Researcher: The surface this minibinder covers is a target helix, the loops nearby and the edge of a small sheet, all on the ferric uptake regulation protein of Paraburkholderia.

The target sequence is: MNIHRTLKRAGLRSTRARVLVLEFFQQHAHDHLSADRVYSLLNEEIRNVSLSTVYRVLNELTDAKLLSGLVFGGGHMAYELNDGARHDHIVCTVCGSIREFFDPEIEARQQAVAEDLDFSVSGRQLVVFGLCAECRDRGAHVKRAIPSSIAR

The 71-residue binder starts as: DAFRELFRIMRRVWREMDDDEDDNEDFFRRFRRAVRRSPRLSDEIKRRIDNASGSDLWRFLQEVMAEEYQQ

Structure prediction before any mutation:
């Protein structure tokens, strides 16, 4: 995919930082990365993008629908490439790992609920919280009914 | 609400800076100044922003962005 054409169609000039960040996500299409992680990974080989610029570009690309933002609590946000494919997320409440999934039966049932309630659906977001196998094998436990401690 | 005002200020500062400008200190300076001048923010919030370290401020700004995306 041509980065410069993609940015132009989104109404964005092809600044160096915009190209670097969007290209990075195209090479990591299924990754869910915080702004800090994006900053760290971009600067492992090239030290020339500040953290403020990473935040700015992530906001710009998300506004333009080139990236999607996932909010999973505690003020934490991860970004992923918005390639038009629909998928949902499951998050480990202990280590923070995120896995993608898509189940058309879940989506269909959400649509059916909306129809039963006489809603026109304009968007949906599903995040499931739980305990990953690695944390469970270490003896960690899912806290029952965590009331937004992660959202802080 | 304070998060919406802070988000609005953040985006205004970005619009004032050149789109290829890469200067953390200039961003912080402009952001703190705009916060100090806002009639919609409490003095407590203004003091906290003015006194925050750079890393604490970025952590706070991440919370501001997350709150706006939870629309």
């Amino acid at each position: 995919m041509n980065i410069h054409r993609t940015l132009k169609r989104a109404g964005l000039r092809s600044t160096r930082a915009r190209v670097l960040v969007l290209e990075f996500f195209q090479q990591h299409a299924h990754d869910h990365l915080s702004a800090d992680r994006v900053y760290s990974l971009l600067n492992e080989e090239i030290r020339n993008v500040s953290l403020s610029t990473v935040y700015r570009v992530l906001n710009e690309l998300t506004d333009a629908k080139l990236l999607s933002g996932l909010v999973f609590g505690g003020g934490h946000m991860a970004y992923e490439l918005n390639d038009g494919a629909r998928h949902d997320h499951i998050v480990c409440t202990v280590c923070g790992s995120i896995r993608e999934f898509f189940d058309p039966e879940i989506e269909a049932r959400q649509q059916a609920v909306a129809e039963d309630l006489d809603f026109s659906v304009s968007g949906r977001q599903l995040v499931v919280f739980g305990l990953c196998a690695e944390c469970r094998d270490r003896g960690a436990h899912v806290k029952r009914a965590i009331p937004s401690s992660i959202a802080r | 609400d304070a998060f919406r005002e802070l988000f609005r200020i953040m985006r205004r500062v970005w619009r004032e800076m050149d789109d290829d400008e890469d200067d953390n200190e200039d961003f912080f300076r402009r952001f703190r100044r705009a916060v100090r001048r806002s009639p919609r923010l409490s003095d407590e919030i203004k003091r906290r922003i003015d006194n925050a370290s750079g890393s604490d401020l970025w952590r706070f700004l991440q919370e501001v962005m997350a709150e706006e995306y939870q629309q």

How do they meet?

Modeller: The structures and binding effects here are all computed, and however reasonable they look, none is measured. Binder helices 1 and 4 lie against target Tyr55, Arg56 and Asn59. An acidic binder loop reaches target Arg13, Arg18 and Ser50, and helix 2 meets target Ser52. Each trial mutates the reference, meaning the best binder so far.

Researcher: What happens with p.Glu21Leu and p.Ala66Asn?

Modeller: The modelled interaction gets weaker, and the variant has no reliable placement. Binder loop residue Glu21 only grazes the target, while Ala66 in helix 4 rests on target Val71 and Gly75. A larger, polar asparagine may fit poorly there.

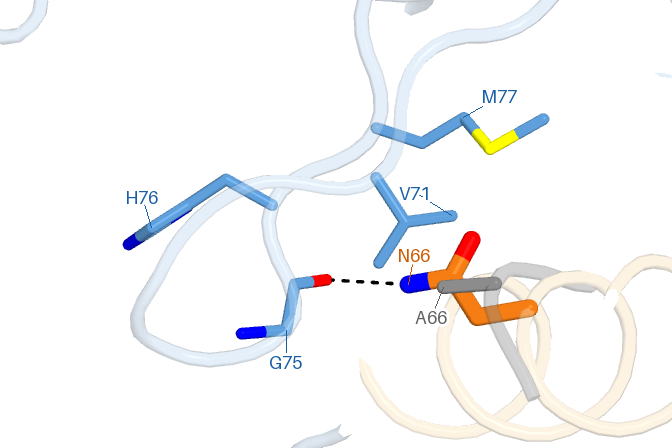
The p.Ala66Asn site, with the old side chain gray, the new one orange and target Val71, Gly75, His76 and Met77 blue. In every panel, a dashed line is a polar contact in that particular model; a bond that most other predictions lack is treated as absent in the text.

Researcher: And p.Glu63Ser with p.Met65His, both in helix 4?

Modeller: Predicted affinity decreases. Binder position 63 hardly engages the target either way. Met65 packs against target Tyr55 and Asn59, whereas histidine hydrogen-bonds to Asn59 but leaves Tyr55. The new bond may not repay the lost nonpolar cover on that ring.

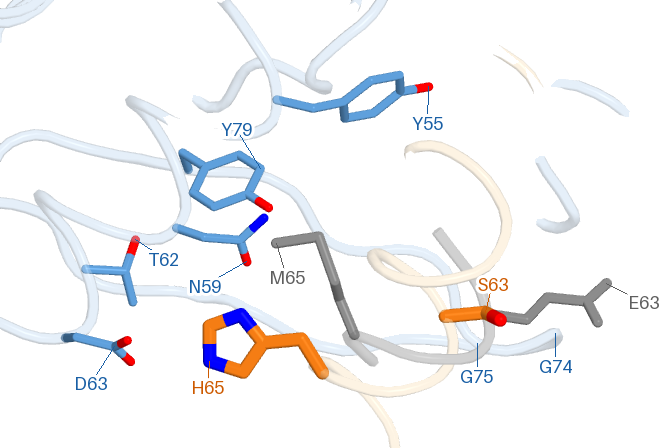
The p.Met65His and p.Glu63Ser sites with target Tyr55, Asn59, Gly74 and Gly75.

Researcher: What about p.Trp58Leu and p.Gln62Glu, in the same helix?

Modeller: This pair comes out ahead in the prediction and becomes the reference. Leucine keeps tryptophan's contacts with target Leu51, Ser52 and Tyr55. Binder Glu62 retains the hydrogen bond to target Tyr55, adds packing against His76 and bonds to the Met77 backbone. A carboxylate accepts backbone hydrogen bonds well, though either mutation could supply the gain.

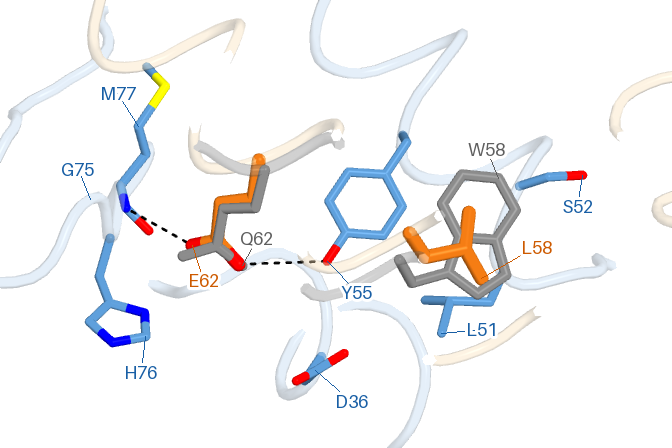
The p.Gln62Glu and p.Trp58Leu sites with target Leu51, Ser52, Tyr55, His76 and Met77.

Researcher: How do p.Phe27Tyr and p.Gln70Asp fare?

Modeller: Predicted affinity decreases sharply, with no dependable pose. Binder Phe27 in helix 2 lies against target Ser52, and Gln70 in helix 4 against target Val71. An added hydroxyl could crowd the first site, or a charge could be unwelcome beside the valine.

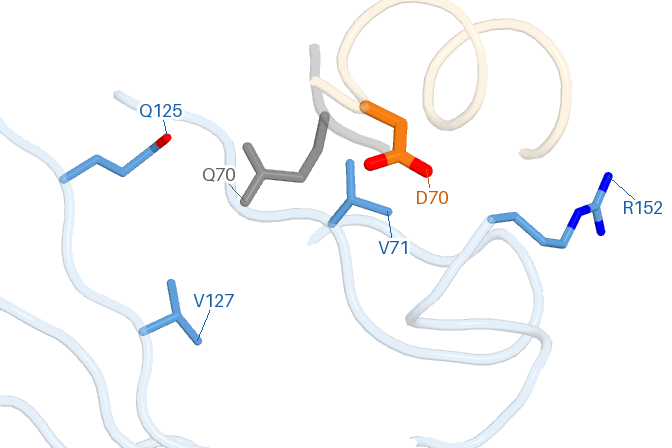
The p.Gln70Asp site with target Val71, Gln125, Val127 and Arg152.

Researcher: What comes of p.Met17Phe and p.Glu44Asp?

Modeller: They come out behind in the prediction. The backbone of binder loop residue Met17 hydrogen-bonds to target Arg56. In the variant that bond disappears, as do those from binder Trp14 and Asp18, suggesting that the ring rearranges the loop. Position 44 in helix 3 loses only a glancing touch on target Arg152.

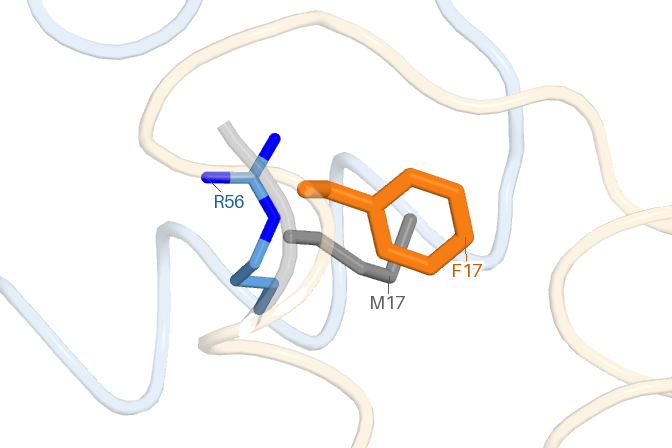
The p.Met17Phe site beside target Arg56.

Researcher: And p.Leu6Gln with p.Leu58Ala?

Modeller: The modelled interaction gets much weaker, and the binder's placement is uncertain. Alanine is probably too short to replace leucine against target Leu51, Ser52 and Tyr55. Binder Leu6 has no lasting target contact, but a polar replacement could unsettle helix 1 within the fold.

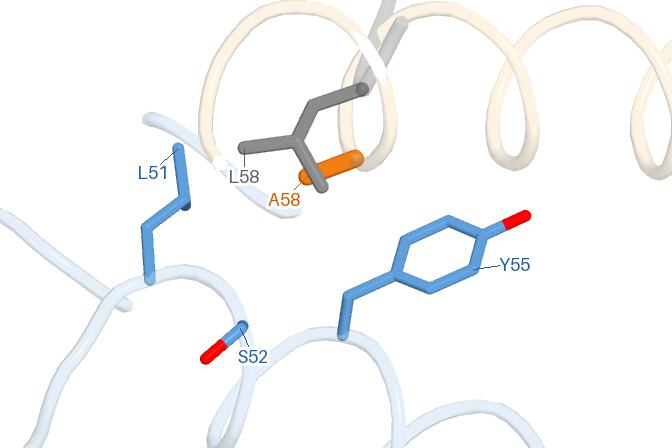
The p.Leu58Ala site facing target Leu51, Ser52 and Tyr55.

Researcher: What do p.Asp19Arg and p.Gln71Met do?

Modeller: They come out far behind in the prediction. Binder loop residue Asp19 forms salt bridges with target Arg13 and Arg18. Arginine loses these, bonding instead through its backbone to target Arg56. Charge reversal is the likely cost, even though binder Asp18 takes over the bridges. Terminal position 71 makes no steady contact in either form.

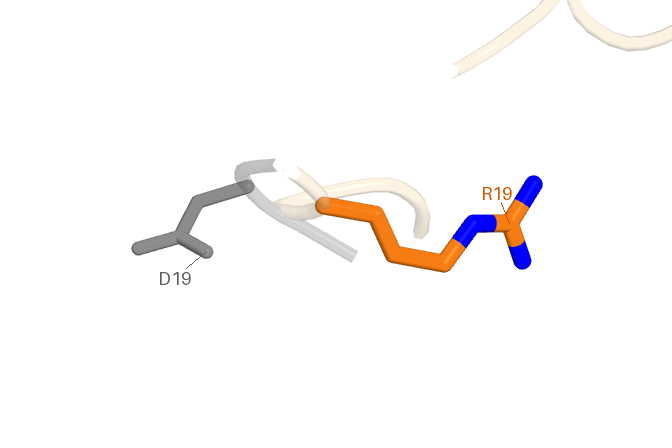
The p.Asp19Arg site, with the old binder laid onto the new pose.

Researcher: How about p.Phe3Met and p.Trp14Lys, in helix 1?

Modeller: Predicted affinity decreases greatly, and no trustworthy pose emerges. Binder Trp14 spreads across target Tyr55, Arg56 and Asn59, while Phe3 touches target Ile150 and Ala151. Lysine removes a broad ring and brings positive charge near Arg56, a plausible penalty, though losing Phe3 may contribute.

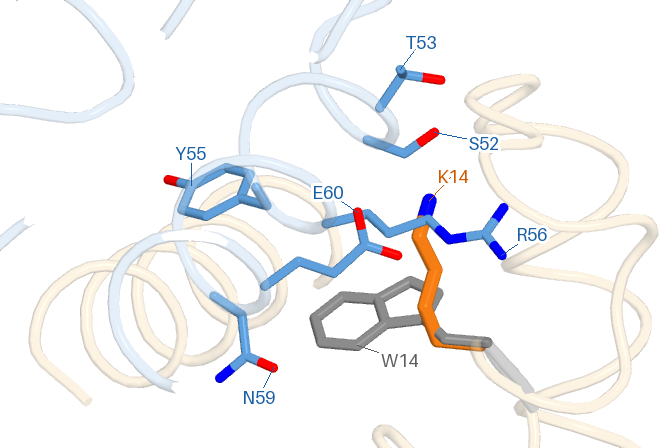
The p.Trp14Lys site, with the variant laid onto the earlier pose beside target Tyr55, Arg56 and Asn59.

Researcher: What follows from p.Arg11His and p.Asp20Gln?

Modeller: The modelled interaction gets far weaker, and the pose shifts. In binder helix 1, position 11 trades its salt bridge with target Asp63 for a hydrogen bond to Asn59. Loop position 20 trades its bridge with target Arg13 for a backbone bond to Arg56. Neutral bonds seem poor substitutes for these charge pairs.

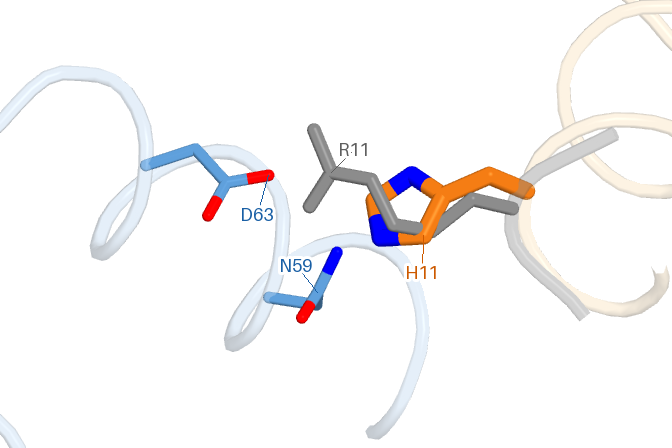
The p.Arg11His site with target Asn59 and Asp63.

Researcher: And the trial with p.Asp22Ser and p.Glu44Tyr?

Modeller: It comes out behind in the prediction. Binder loop residue Asp22 hydrogen-bonds to target Ser50 and Thr53, including the Ser50 backbone. Serine scarcely reaches them, so the carboxylate's reach and accepting oxygens probably matter. Binder Tyr44 finds no stable target partner.

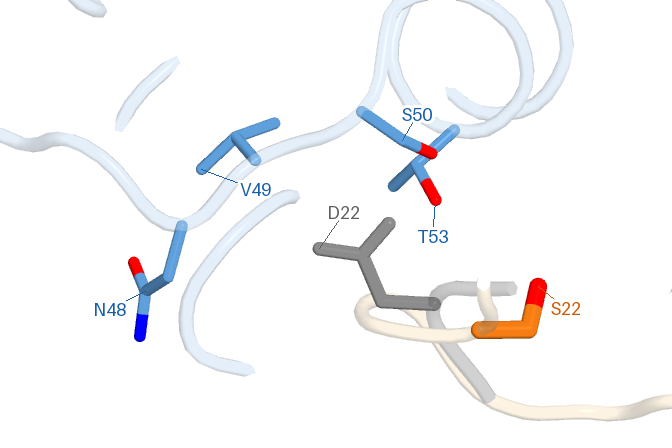
The p.Asp22Ser site with target Asn48, Val49, Ser50 and Thr53.

Researcher: What about p.Phe27Met with p.Gln71Asn?

Modeller: Predicted affinity decreases steeply, leaving no credible pose. Since binder Gln71 has no steady target contact, suspicion falls on losing Phe27. Its rigid ring may both cover target Ser52 and brace the binder in a way flexible methionine cannot.

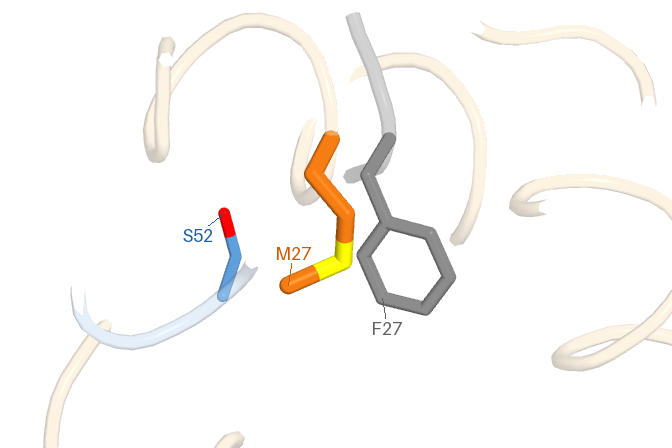
The p.Phe27Met site beside target Ser52.

Researcher: How do p.Arg11Phe and p.Glu62Asp compare with the reference?

Modeller: They come out far behind in the prediction and cannot be placed reliably. Phenylalanine cannot form the salt bridge to target Asp63. Aspartate keeps the charge of binder Glu62 but is a carbon shorter, perhaps too short to reach target Tyr55 and the Met77 backbone.

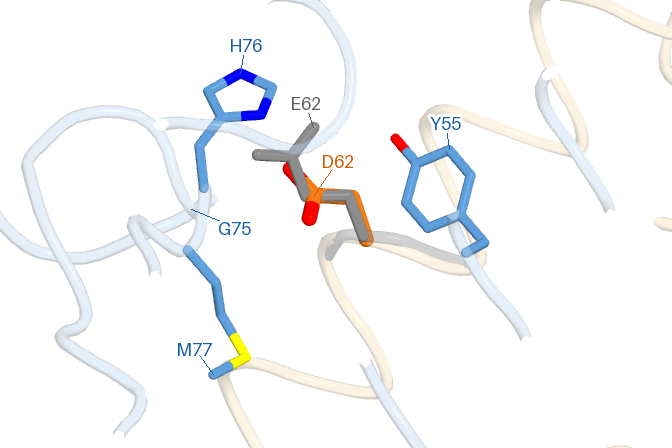
The p.Glu62Asp site with target Tyr55, Gly75, His76 and Met77.

Researcher: What happens with p.Glu21Asn and p.Leu58Phe?

Modeller: The modelled interaction gets stronger, and both mutations join the reference. Binder Asn21 remains marginal, like the glutamate, though neighbouring Asp22 gains a bond from its backbone to target Ser50. Phe58 meets the same target Leu51, Ser52 and Tyr55 as leucine. Its ring may fill that patch better, but the mutations' effects are not separated.

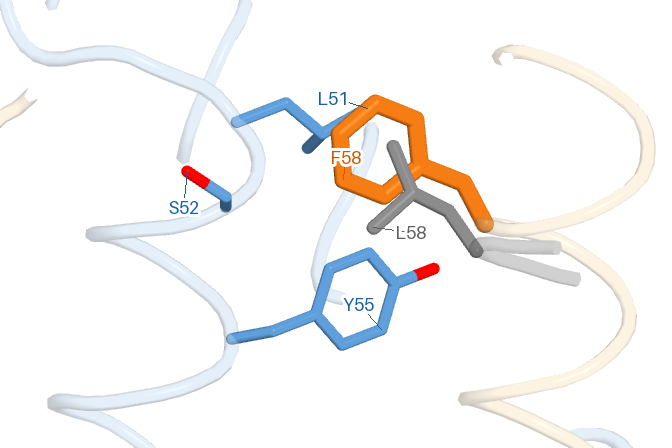
The p.Leu58Phe site facing target Leu51, Ser52 and Tyr55.

Researcher: And p.Asp1Ser with p.Arg48Glu?

Modeller: Predicted affinity is essentially unchanged, so the reference stays. Neither the binder's first residue nor position 48 in helix 3 holds a steady target contact before or after, which may explain why even a charge reversal is tolerated.

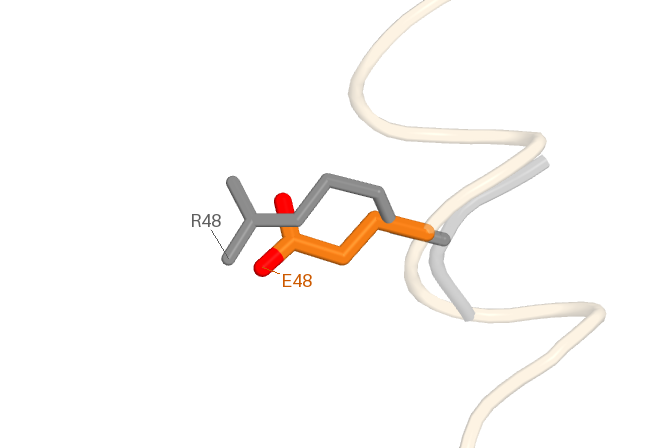
The p.Arg48Glu site on the binder.

Researcher: What do p.Trp14Phe and p.Glu63Leu give?

Modeller: They come out about level in the prediction and are not kept. Binder Phe14 still covers target Tyr55, Arg56 and Asn59, and Leu63 settles against target Gly75. Binder backbone bonds to Arg56 are lost, while Asp19 gains a salt bridge to it. A smaller aromatic appears adequate in this combination.

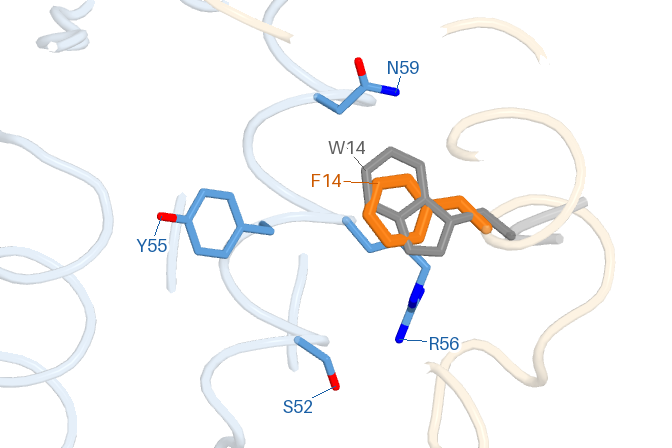
The p.Trp14Phe site with target Ser52, Tyr55, Arg56 and Asn59.

Researcher: How about p.Asp22Pro and p.Phe58Trp?

Modeller: The modelled interaction gets weaker. Proline keeps a backbone bond to target Ser50 but lacks aspartate's side-chain bonds to Ser50 and Thr53. Binder Trp58 touches the same residues as phenylalanine. The contacts point to the loop, although extra bulk at 58 could also cost something.

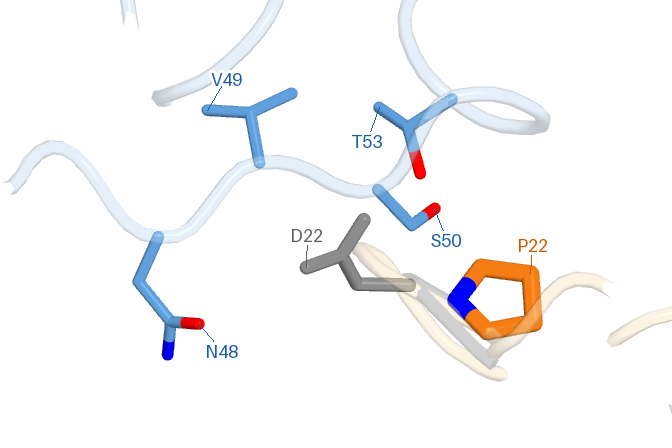
The p.Asp22Pro site with target Asn48, Val49, Ser50 and Thr53.

Researcher: What comes of p.Phe7Tyr and p.Phe60Ile?

Modeller: Predicted affinity increases, making this the reference. In binder helix 1, Phe7 only brushes target Asn59, whereas tyrosine, with its added hydroxyl, hydrogen-bonds to it. In helix 4, Ile60 packs against target Ile150, where phenylalanine has no steady contact. Binder Glu67 gains a salt bridge to target Arg152, while Glu62 loses its bond to target Tyr55. Either mutation, or both, may be responsible.

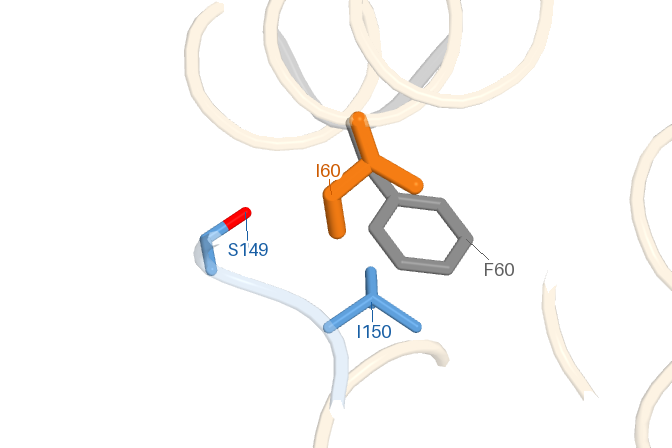
The p.Phe60Ile site with target Ser149 and Ile150.

Researcher: And p.Phe27Pro with p.Glu62Asp?

Modeller: The pair comes out far behind in the prediction, without a convincing pose. Proline removes the ring against target Ser52 and may disrupt binder helix 2. Shortening binder Glu62 may also pull it away from target Tyr55, His76 and Met77.

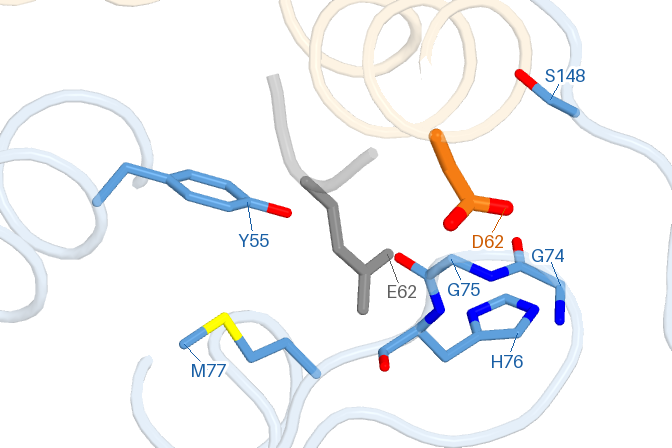
The p.Glu62Asp site, with the variant laid onto the earlier pose beside target Tyr55, His76 and Met77.

Researcher: Which design is best overall?

Modeller: The one carrying p.Phe7Tyr, p.Glu21Asn, p.Trp58Phe, p.Phe60Ile and p.Gln62Glu. It comes out far ahead of the start in the prediction, with a confidently modelled interface.

Its sequence is: DAFRELYRIMRRVWREMDDDNDDNEDFFRRFRRAVRRSPRLSDEIKRRIDNASGSDLFRILEEVMAEEYQQ

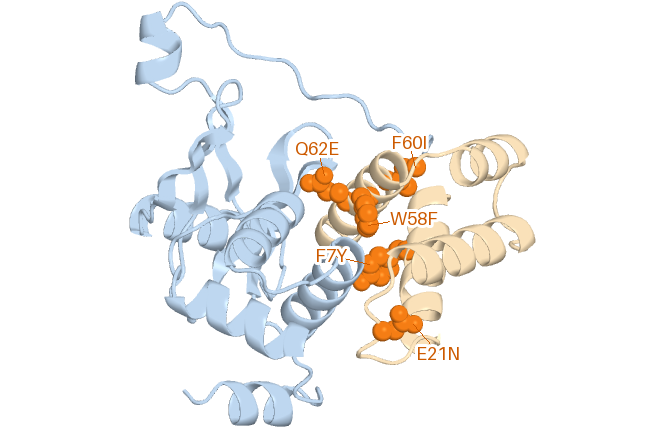
The whole final complex, with the target pale blue, the binder pale orange and side chains that differ from the start as orange spheres.

Researcher: What does this target want from a binder?

Modeller: The mutations come in pairs, so preferences at single positions are inferences. The predictions favor nonpolar cover over the target helix from Leu51 to Asn59: an aromatic at binder position 14, phenylalanine at 27 and 58, and methionine at 65. Around that, they favor binder Arg11 opposite target Asp63, aspartates at 19 and 20 facing the target's Arg13 and Arg18 patch, and Asp22 bonding to target Ser50 and Thr53. Binder Glu62 suits the target's Met77 backbone, Tyr7 suits target Asn59, Ile60 suits target Ile150, and a small Ala66 fits beside target Val71.

The predictions disfavor removing or reversing those paired charges, shortening positions 22 or 62, putting alanine at 58 or lysine at 14, and replacing Phe27. Bulky changes that may reshape the binder loop beside target Arg56 also look best avoided.